Side-chain preferences of an antibody Fv modelled against DsrE

The target is the sulfur reduction protein DsrE, represented here by a sequence that may be a single domain of it. Its binding site consists of two helical segments, the loop that runs between them, and part of a neighbouring strand.

Target sequence: MGIVISTNDAETAWNALRLANYSIAENDTVSIFLLGKGVELSNISNNEFDIKSELNDFIDKGGNILACGTCMRSRKMEGSKTCPISSLSDLYIMIRANEKILTF

Starting Fv: VH: QVQLVQSGAEVKKPGASVKVSCKASGYTFTDYYIHWVRQAPGQGLEWMGRIFVEIALTKYAPRLQDRVTMTRDTSTSTVYMELSSLRSEDTAVYYCARTGLGPYLDYYWGQGTTVTVSS VL: DVVMTQSPLSLPVTLGQPASISCKSSQSWEEDDDPIFFNWFQQRPGQSPRRLIYEISRRDSGVPDRFSGSGSGTDFTLKISRVEAEDVGVYYCMQSHEPRSTFGQGTRLEIK

This is the structural model for those sequences.
Amino acid sequence: MGIVISTNDAETAWNALRLANYSIAENDTVSIFLLGKGVELSNISNNEFDIKSELNDFIDKGGNILACGTCMRSRKMEGSKTCPISSLSDLYIMIRANEKILTF
Amino acid sequence: QVQLVQSGAEVKKPGASVKVSCKASGYTFTDYYIHWVRQAPGQGLEWMGRIFVEIALTKYAPRLQDRVTMTRDTSTSTVYMELSSLRSEDTAVYYCARTGLGPYLDYYWGQGTTVTVSS
Amino acid sequence: DVVMTQSPLSLPVTLGQPASISCKSSQSWEEDDDPIFFNWFQQRPGQSPRRLIYEISRRDSGVPDRFSGSGSGTDFTLKISRVEAEDVGVYYCMQSHEPRSTFGQGTRLEIK
């Protein structure tokens, strides 16, 4: 399962992560690609929508997250080992290699 | 415990082809790229291309794209690099290397395969 | 057609002293949809290459903190704060701009 997050809306991003975590618990392999405004994911957590908690769970369960490099650079953001910068060619691979792609 | 084991040394005539194998173990074979990099004697490293194993999607260095083919066999967890129309300047050590999606992930290298092209 | 130009090509260094290797890209490290990833590799005599640095300045797993990378635009540098005997070998910069990767010509580090 591949999930593309392209929004910085906290409720939408939070629910995308909830689905990702549920899907890992059901024995799916889940990859997340952060595109556009979605690269802000770690910065939009709040008390009502605890994105930080869901994101930590996803990483701890062995989920993979990649972020659009152009989108990160335009925001002066840096990649990390837990959220590495990637490319459209990696997104294309994720789309081609997964049975299902969901966009949020 | 990721391991990449390459096939043995080869001696070829100009105009022949060579097919080097790279057998992977210790990880989910289909989830990664395999790159091929060669090094002529006393020379630097030259990137030849890569394959994303699951879908066999390849990218080749433009200088080599007419002569190089990368394939895989998922039943044996093996990637192949075939170089055709061999020339003496193709004499080199050929390495396979695994990377993941994204640039940060571990590089695991094979031991290298010496290919000698001589008349 | 990205060309990576290293200097110096030969670098004799006294043990315990710092070393610095420069790499210049023929194209800028500027944005497009597939950003350029800048790396440094080490190849010890008789061994396969090993990545030291990725994304300009990030050390790979198990790389000692005496290795550091820096740079921007077209100019990049690998520094070794204190050279040890095990650092002998050839150092390559590499860019991995899609669809292709390109290595520099290499810098041979030797102990005086």

Binder residues are labelled HC for the heavy chain and LC for the light chain, and unlabelled residues belong to the target. Numbering is sequential along each chain and follows no antibody convention. All structures and binding changes described here come from computation, and none has been measured.

In the starting model, HC Phe52, HC Ile55 and HC Leu57 of CDR-H2 lie along the helix bearing Tyr92, Ile93 and Arg96, while HC Tyr33 forms a hydrogen bond with Asp90. CDR-H3 extends from Leu66 and this helix to the loop at Lys81, Pro84 and Ile85. CDR-L1 covers Gly69, Thr70 and Ser86 to Leu88, with CDR-L2 reaching Gly79 and CDR-L3 reaching Ser89. Each variant is made from, and compared with, the current lead, which is initially this starting design.

1. HC Gly102Ser strengthens the modelled interaction and is carried forward. The glycine, in CDR-H3, makes a backbone hydrogen bond to Asp90, whereas serine bonds to the backbone of Ile85. Nearby, HC Leu101 gains a backbone hydrogen bond to Ser86, and HC Tyr104 trades packing against Lys81 for a backbone bond to it while also reaching Ile85. LC Phe37 loses contact with Ser86. A small hydroxyl side chain probably helps align CDR-H3 with the target loop.

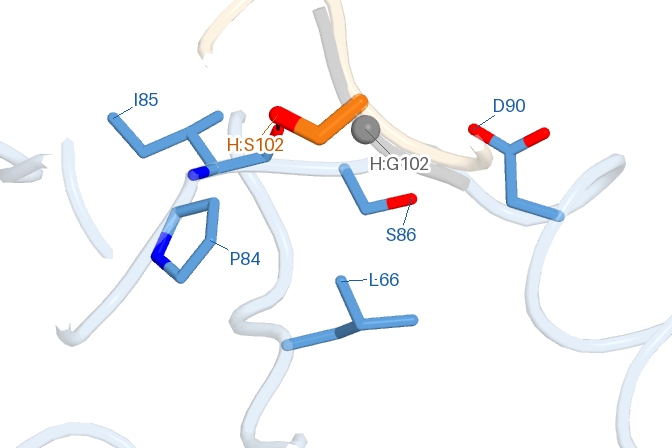
HC Gly102Ser, with the old residue in gray, the new side chain in orange, and target residues Leu66, Pro84, Ile85, Ser86 and Asp90 in blue. In every panel, a dashed line is a polar contact in that particular model; the text counts only contacts that most of the models share.

2. HC Ser102Trp ranks far lower than the current lead. Serine bonds to the Ile85 backbone, but the tryptophan variant cannot be placed reliably on the target, so its contacts are unknown. A likely explanation is that an indole ring is too large for a position so close to the target's main chain.

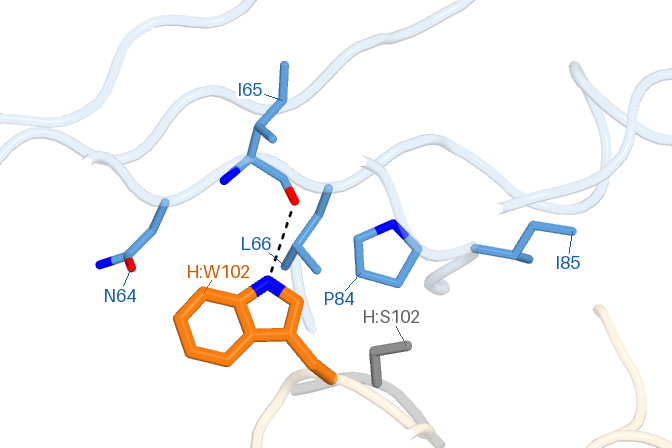
HC Ser102Trp beside target residues Asn64, Ile65, Leu66, Pro84 and Ile85.

3. With HC Tyr104Ser, the modelled interaction gets weaker. This CDR-H3 tyrosine lies across Gly79, Ser80, Pro84 and Ile85 and bonds to Lys81 through its backbone, while serine only grazes Pro84. HC Asp106 also loses its salt bridge with Lys81 and HC Glu54 its contact with Ala97, although HC Tyr33 gains one with Ile93. Since both side chains carry a hydroxyl, the loss seems to lie in the reach and surface of the ring.

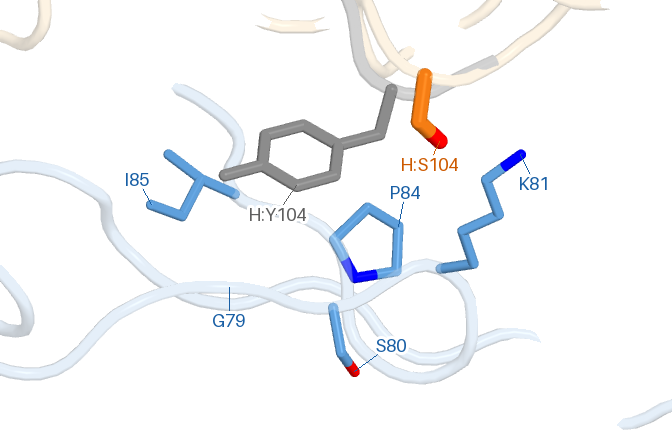
HC Tyr104Ser and target residues Gly79, Ser80, Lys81, Pro84 and Ile85.

4. LC Pro35Tyr ranks higher and joins HC Gly102Ser in the current lead. Before the mutation, this CDR-L1 proline rests against Arg73 alone; tyrosine spans Gly69, Arg73 and Ile85. LC Trp29 now meets Arg73, LC Asp34 bonds to the Leu88 backbone, and HC Tyr33 touches Ile93. In exchange, Lys81 loses its bonds to HC Tyr104 and HC Asp106, and HC Glu54 leaves Ala97. A ring that bridges the target's helix and loop, with the accompanying gains, appears to outweigh these losses.

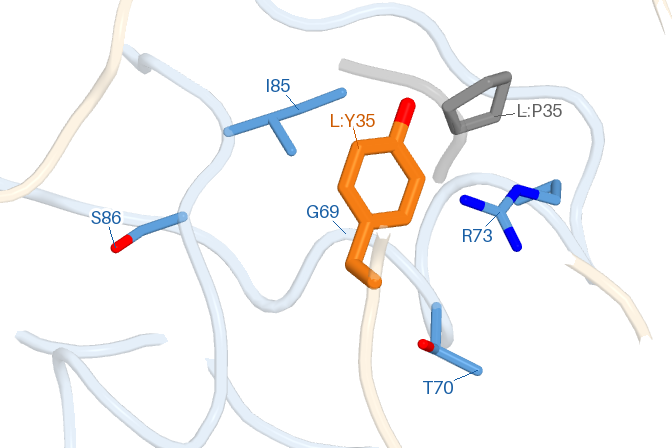
LC Pro35Tyr near target residues Gly69, Arg73 and Ile85, with the previous binder superposed on the new pose.

5. HC Tyr104Thr weakens the modelled interaction. Of the four loop residues that tyrosine covers, threonine keeps only Pro84. The light chain contacts also change: LC Asp34 loses its hold on Leu88 and its bond to the Ser89 backbone, while other residues gain contacts with Thr70, Arg73 and Ser87. As with serine, a short side chain is apparently unable to replace a broad aromatic face against this loop.

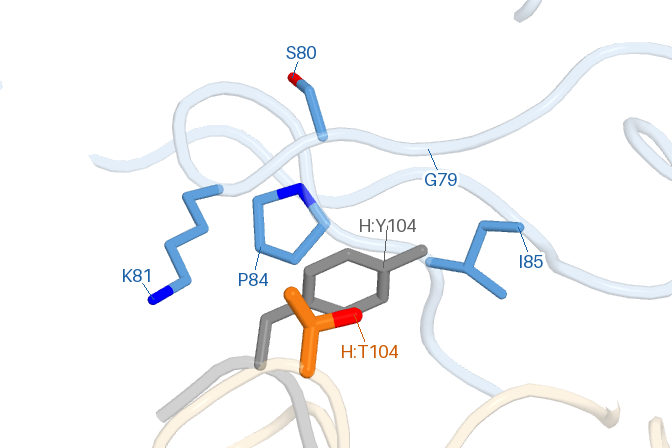
HC Tyr104Thr with target residues Gly79, Ser80, Lys81, Pro84 and Ile85.

6. The modelled interaction becomes much weaker with LC Phe37Met. In the current lead, this CDR-L1 phenylalanine sits against Ile85, Ser86 and Ser87, but methionine makes no persistent contact with the target. HC Ile55 also parts from Ala97, and LC Trp29 from Arg73. Hydrophobicity alone seems insufficient, perhaps because a flexible chain cannot lie along the loop as a rigid, flat ring does.

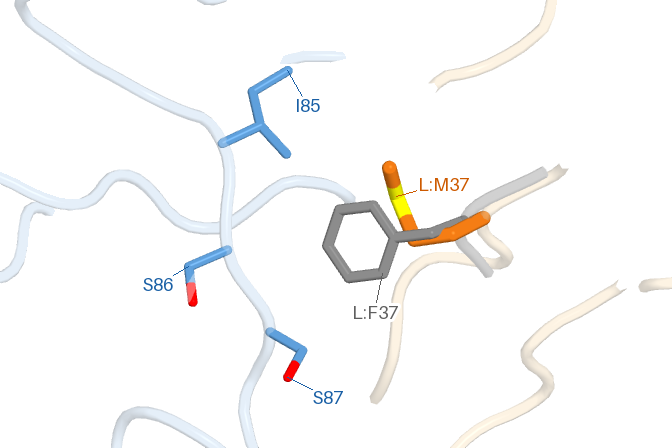
LC Phe37Met alongside target residues Ile85, Ser86 and Ser87.

7. LC Tyr35Trp ranks far lower. Tryptophan touches the same residues as tyrosine, namely Gly69, Arg73 and Ile85, so its own contacts do not explain the drop. The losses fall on its neighbours, as LC Asp34 gives up both packing and a hydrogen bond with Leu88, and LC Phe37 leaves Ser87. The larger ring may fit only by displacing the rest of CDR-L1.

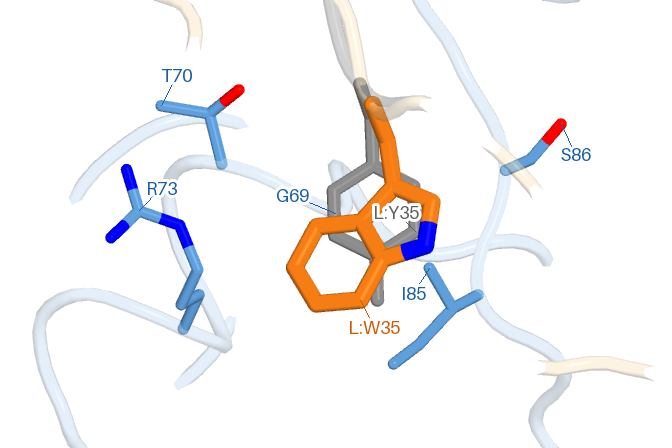
LC Tyr35Trp among target residues Gly69, Thr70, Arg73, Ile85 and Ser86.

8. HC Leu101Ile gives a weaker modelled interaction. The CDR-H3 leucine fits against Leu66, Asp90 and Ile93, and its backbone bonds to Ser86. Isoleucine retains Leu66 and Asp90 but loses Ile93 and the hydrogen bond, and LC Glu98 separates from Ser89. The two side chains are isomers, which points to shape: branching next to the backbone probably suits this site less well.

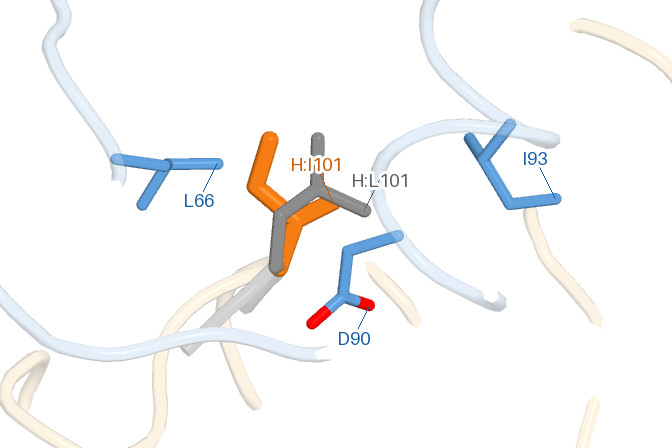
HC Leu101Ile with target residues Leu66, Asp90 and Ile93.

9. LC Tyr35Arg greatly weakens the modelled interaction. Arginine finds no lasting partner where tyrosine covers Gly69, Arg73 and Ile85. LC Trp29 loses Arg73 and LC Asp34 loses Leu88, against a new hydrogen bond from LC Glu98 to Ser89. Placing a positive charge beside Arg73 is probably unfavourable. Together with the proline and tryptophan results, this suggests a preference for a neutral aromatic ring of moderate size.

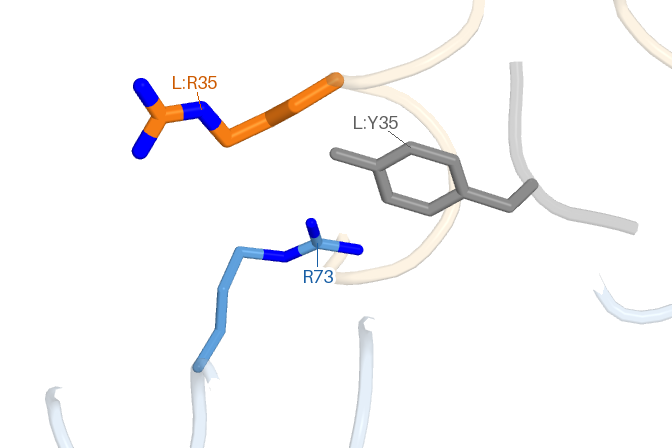
LC Tyr35Arg and target residue Arg73, with the previous binder superposed on the new pose.

10. HC Leu101Asp falls far below the current lead in rank. No dependable bound arrangement emerges to compare with leucine's packing against Leu66, Asp90 and Ile93. In the same place, aspartate would bring a carboxylate between two hydrophobic side chains and close to another acid, so desolvation and charge repulsion are both plausible costs.

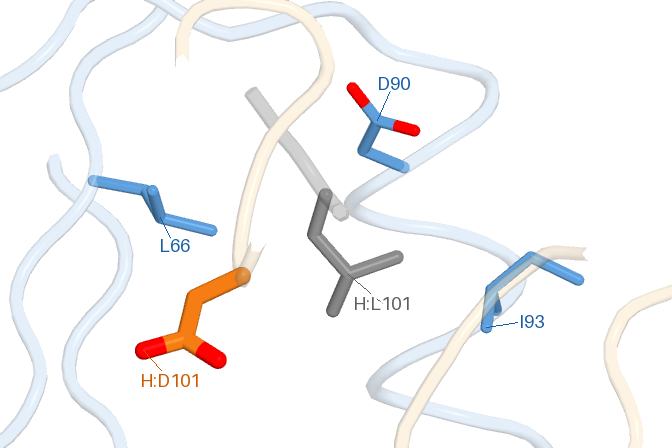
HC Leu101Asp superposed on the earlier design's pose, with target residues Leu66, Asp90 and Ile93.

11. With HC Leu101Ser, the modelled interaction is much weaker. Serine preserves the backbone bond to Ser86 and the contact with Asp90 but reaches neither Leu66 nor Ile93. Elsewhere, contacts with Ala97, Ser87 and the Ser89 backbone are lost, while LC Asp33 gains a backbone bond to Thr70. Serine is uncharged and still fares worse than isoleucine, which suggests that hydrophobic filling is central to leucine's contribution.

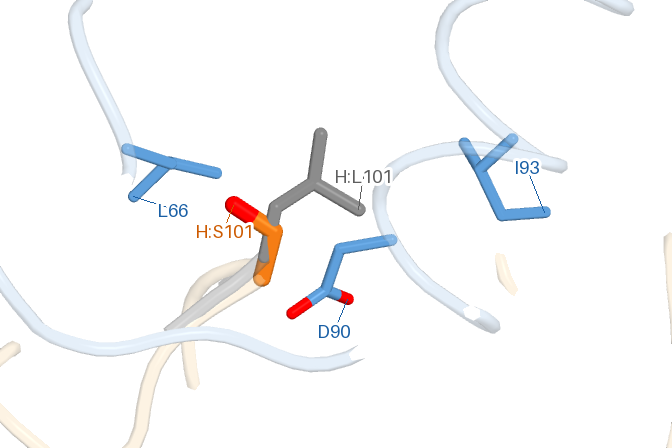
HC Leu101Ser facing target residues Leu66, Asp90 and Ile93.

12. LC Asp33Phe ranks lower. The CDR-L1 aspartate only brushes Leu88, and phenylalanine makes similarly marginal contact with Thr70 and Leu88. These contacts do not account for the result, although leaving a hydrophobic ring largely exposed to solvent could carry a cost.

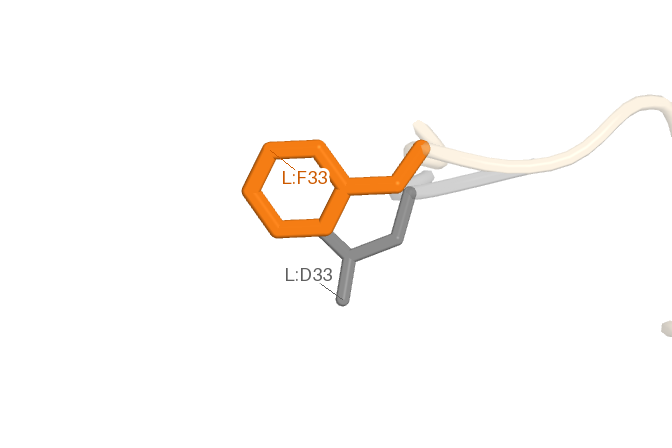
LC Asp33Phe, with no target residue near enough to be drawn.

13. HC Ile55Asp produces a large drop in rank. The CDR-H2 isoleucine leans on Arg96 and Ala97, whereas the aspartate variant's position on the target is too uncertain for contacts to be assigned. Although an acid might be expected to pair with Arg96, the outcome suggests that this position relies on nonpolar packing against alanine and the aliphatic part of arginine.

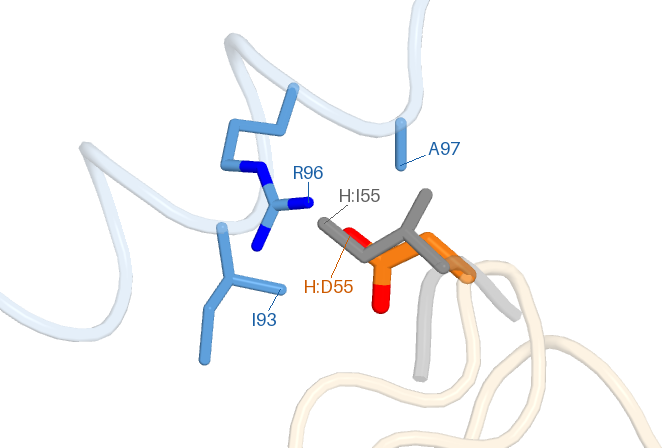
HC Ile55Asp near target residues Ile93, Arg96 and Ala97.

14. LC Phe37Leu ranks much lower. Phenylalanine covers Ile85 to Ser87, and with leucine in its place the model yields no trustworthy complex. Neither leucine nor methionine substitutes for it, supporting the inference that this stretch of loop favours a flat aromatic surface.

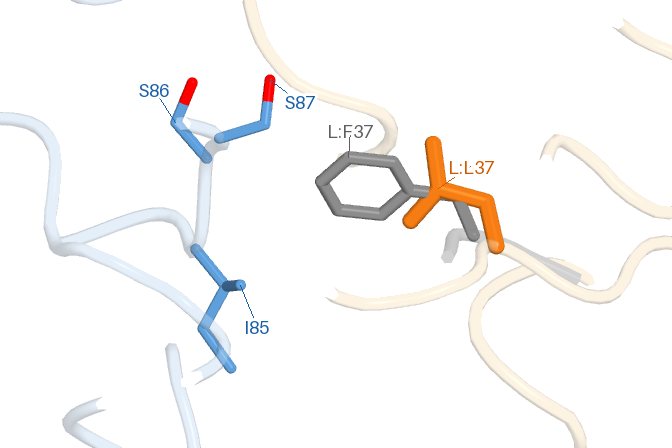
LC Phe37Leu next to target residues Ile85, Ser86 and Ser87.

15. LC Glu98Ile leaves the modelled interaction essentially unchanged, and the current lead keeps glutamate. Both residues contact Ser89 from CDR-L3, and isoleucine adds a backbone hydrogen bond to it without evident benefit. Similar rankings for an acidic and a hydrophobic residue imply that this side chain's chemistry matters little.

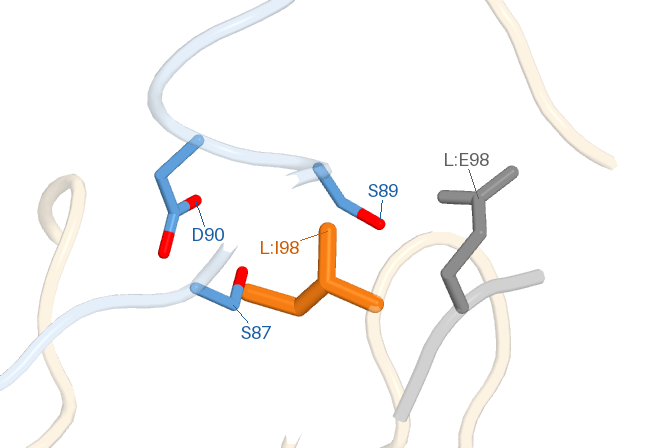
LC Glu98Ile with target residues Ser87, Ser89 and Asp90.

16. For HC Phe52Trp, the ranking is far lower. The CDR-H2 phenylalanine rests on Ile93, but the tryptophan variant has no reliably predicted binding mode. Ile93 is also contacted by HC Tyr33, HC Leu57 and HC Leu101, so there may be no room for a larger ring in this cluster.

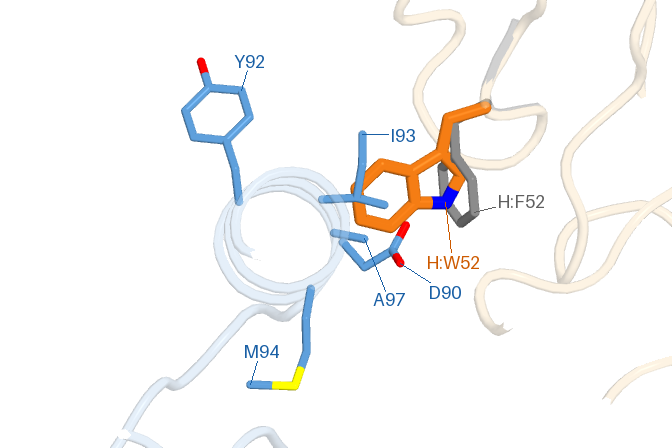
HC Phe52Trp superposed on the earlier design's pose, with target residues Asp90, Tyr92, Ile93, Met94 and Ala97.

17. LC Pro99Gly makes the modelled interaction much stronger, and the variant becomes the current lead. The CDR-L3 proline has no consistent target contact, and glycine merely skims Ser89. LC Tyr35 gains a contact with Ser87, while LC Glu98 loses its contact with Ser89. Such small changes do not explain so large an effect. Removing proline's backbone constraint may let CDR-L3 and the adjacent CDR-L1 settle more favourably.

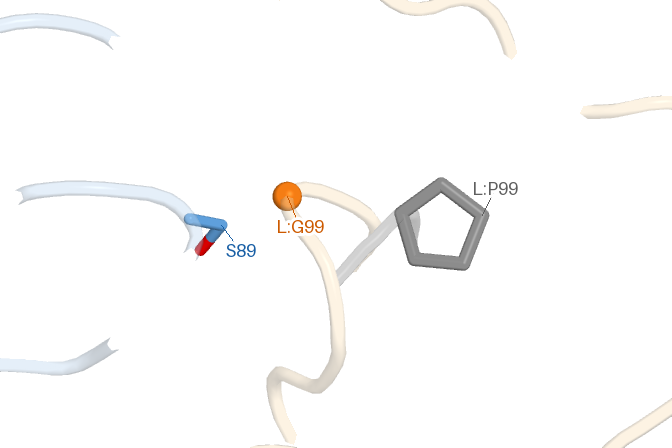
LC Pro99Gly beside target residue Ser89.

The best design overall is HC Gly102Ser + LC Pro35Tyr + LC Pro99Gly. It ranks far higher than the start, and its interface is predicted with confidence.

Final Fv: VH: QVQLVQSGAEVKKPGASVKVSCKASGYTFTDYYIHWVRQAPGQGLEWMGRIFVEIALTKYAPRLQDRVTMTRDTSTSTVYMELSSLRSEDTAVYYCARTGLSPYLDYYWGQGTTVTVSS VL: DVVMTQSPLSLPVTLGQPASISCKSSQSWEEDDDYIFFNWFQQRPGQSPRRLIYEISRRDSGVPDRFSGSGSGTDFTLKISRVEAEDVGVYYCMQSHEGRSTFGQGTRLEIK

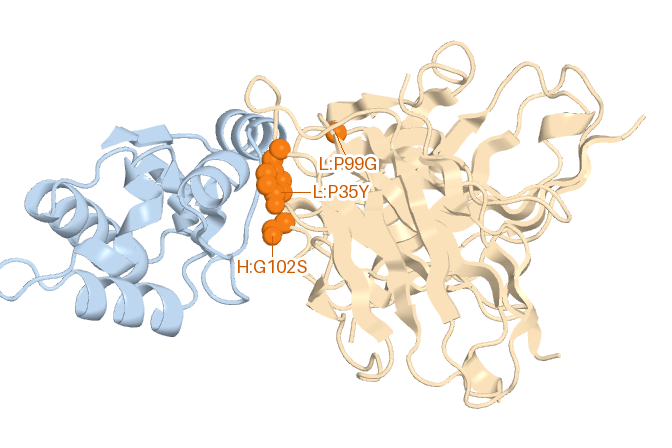
The final complex, with the target in pale blue, the binder in pale orange, and side chains that differ from the start as orange spheres.

The predictions favour a binder that fits the hydrophobic patch at Leu66 and Ile93 closely, with leucine at HC 101 and phenylalanine at HC 52, and with isoleucine at HC 55 against Arg96 and Ala97. Along the target loop they favour single aromatic rings: tyrosine at HC 104, phenylalanine at LC 37, and tyrosine at LC 35, which also reaches Gly69 and Arg73. Small residues are preferred at HC 102, where serine bonds to the Ile85 backbone, and at LC 99, where glycine may act through loop conformation. Polar contacts from HC Tyr33 to Asp90, LC Asp34 to Leu88 and Ser89, and LC Arg58 to Glu78 and Gly79 also feature in the final model, though no variant tests them directly.

LC 98 accepts either glutamate or isoleucine, but the other positions varied are more selective. The predictions disfavour tryptophan at HC 52, HC 102 and LC 35, aspartate at HC 55 and HC 101, and arginine at LC 35. They also argue against shortening or rebranching HC Leu101, adding a hydrophobic ring at the peripheral LC 33, and removing the rings of HC Tyr104 and LC Phe37.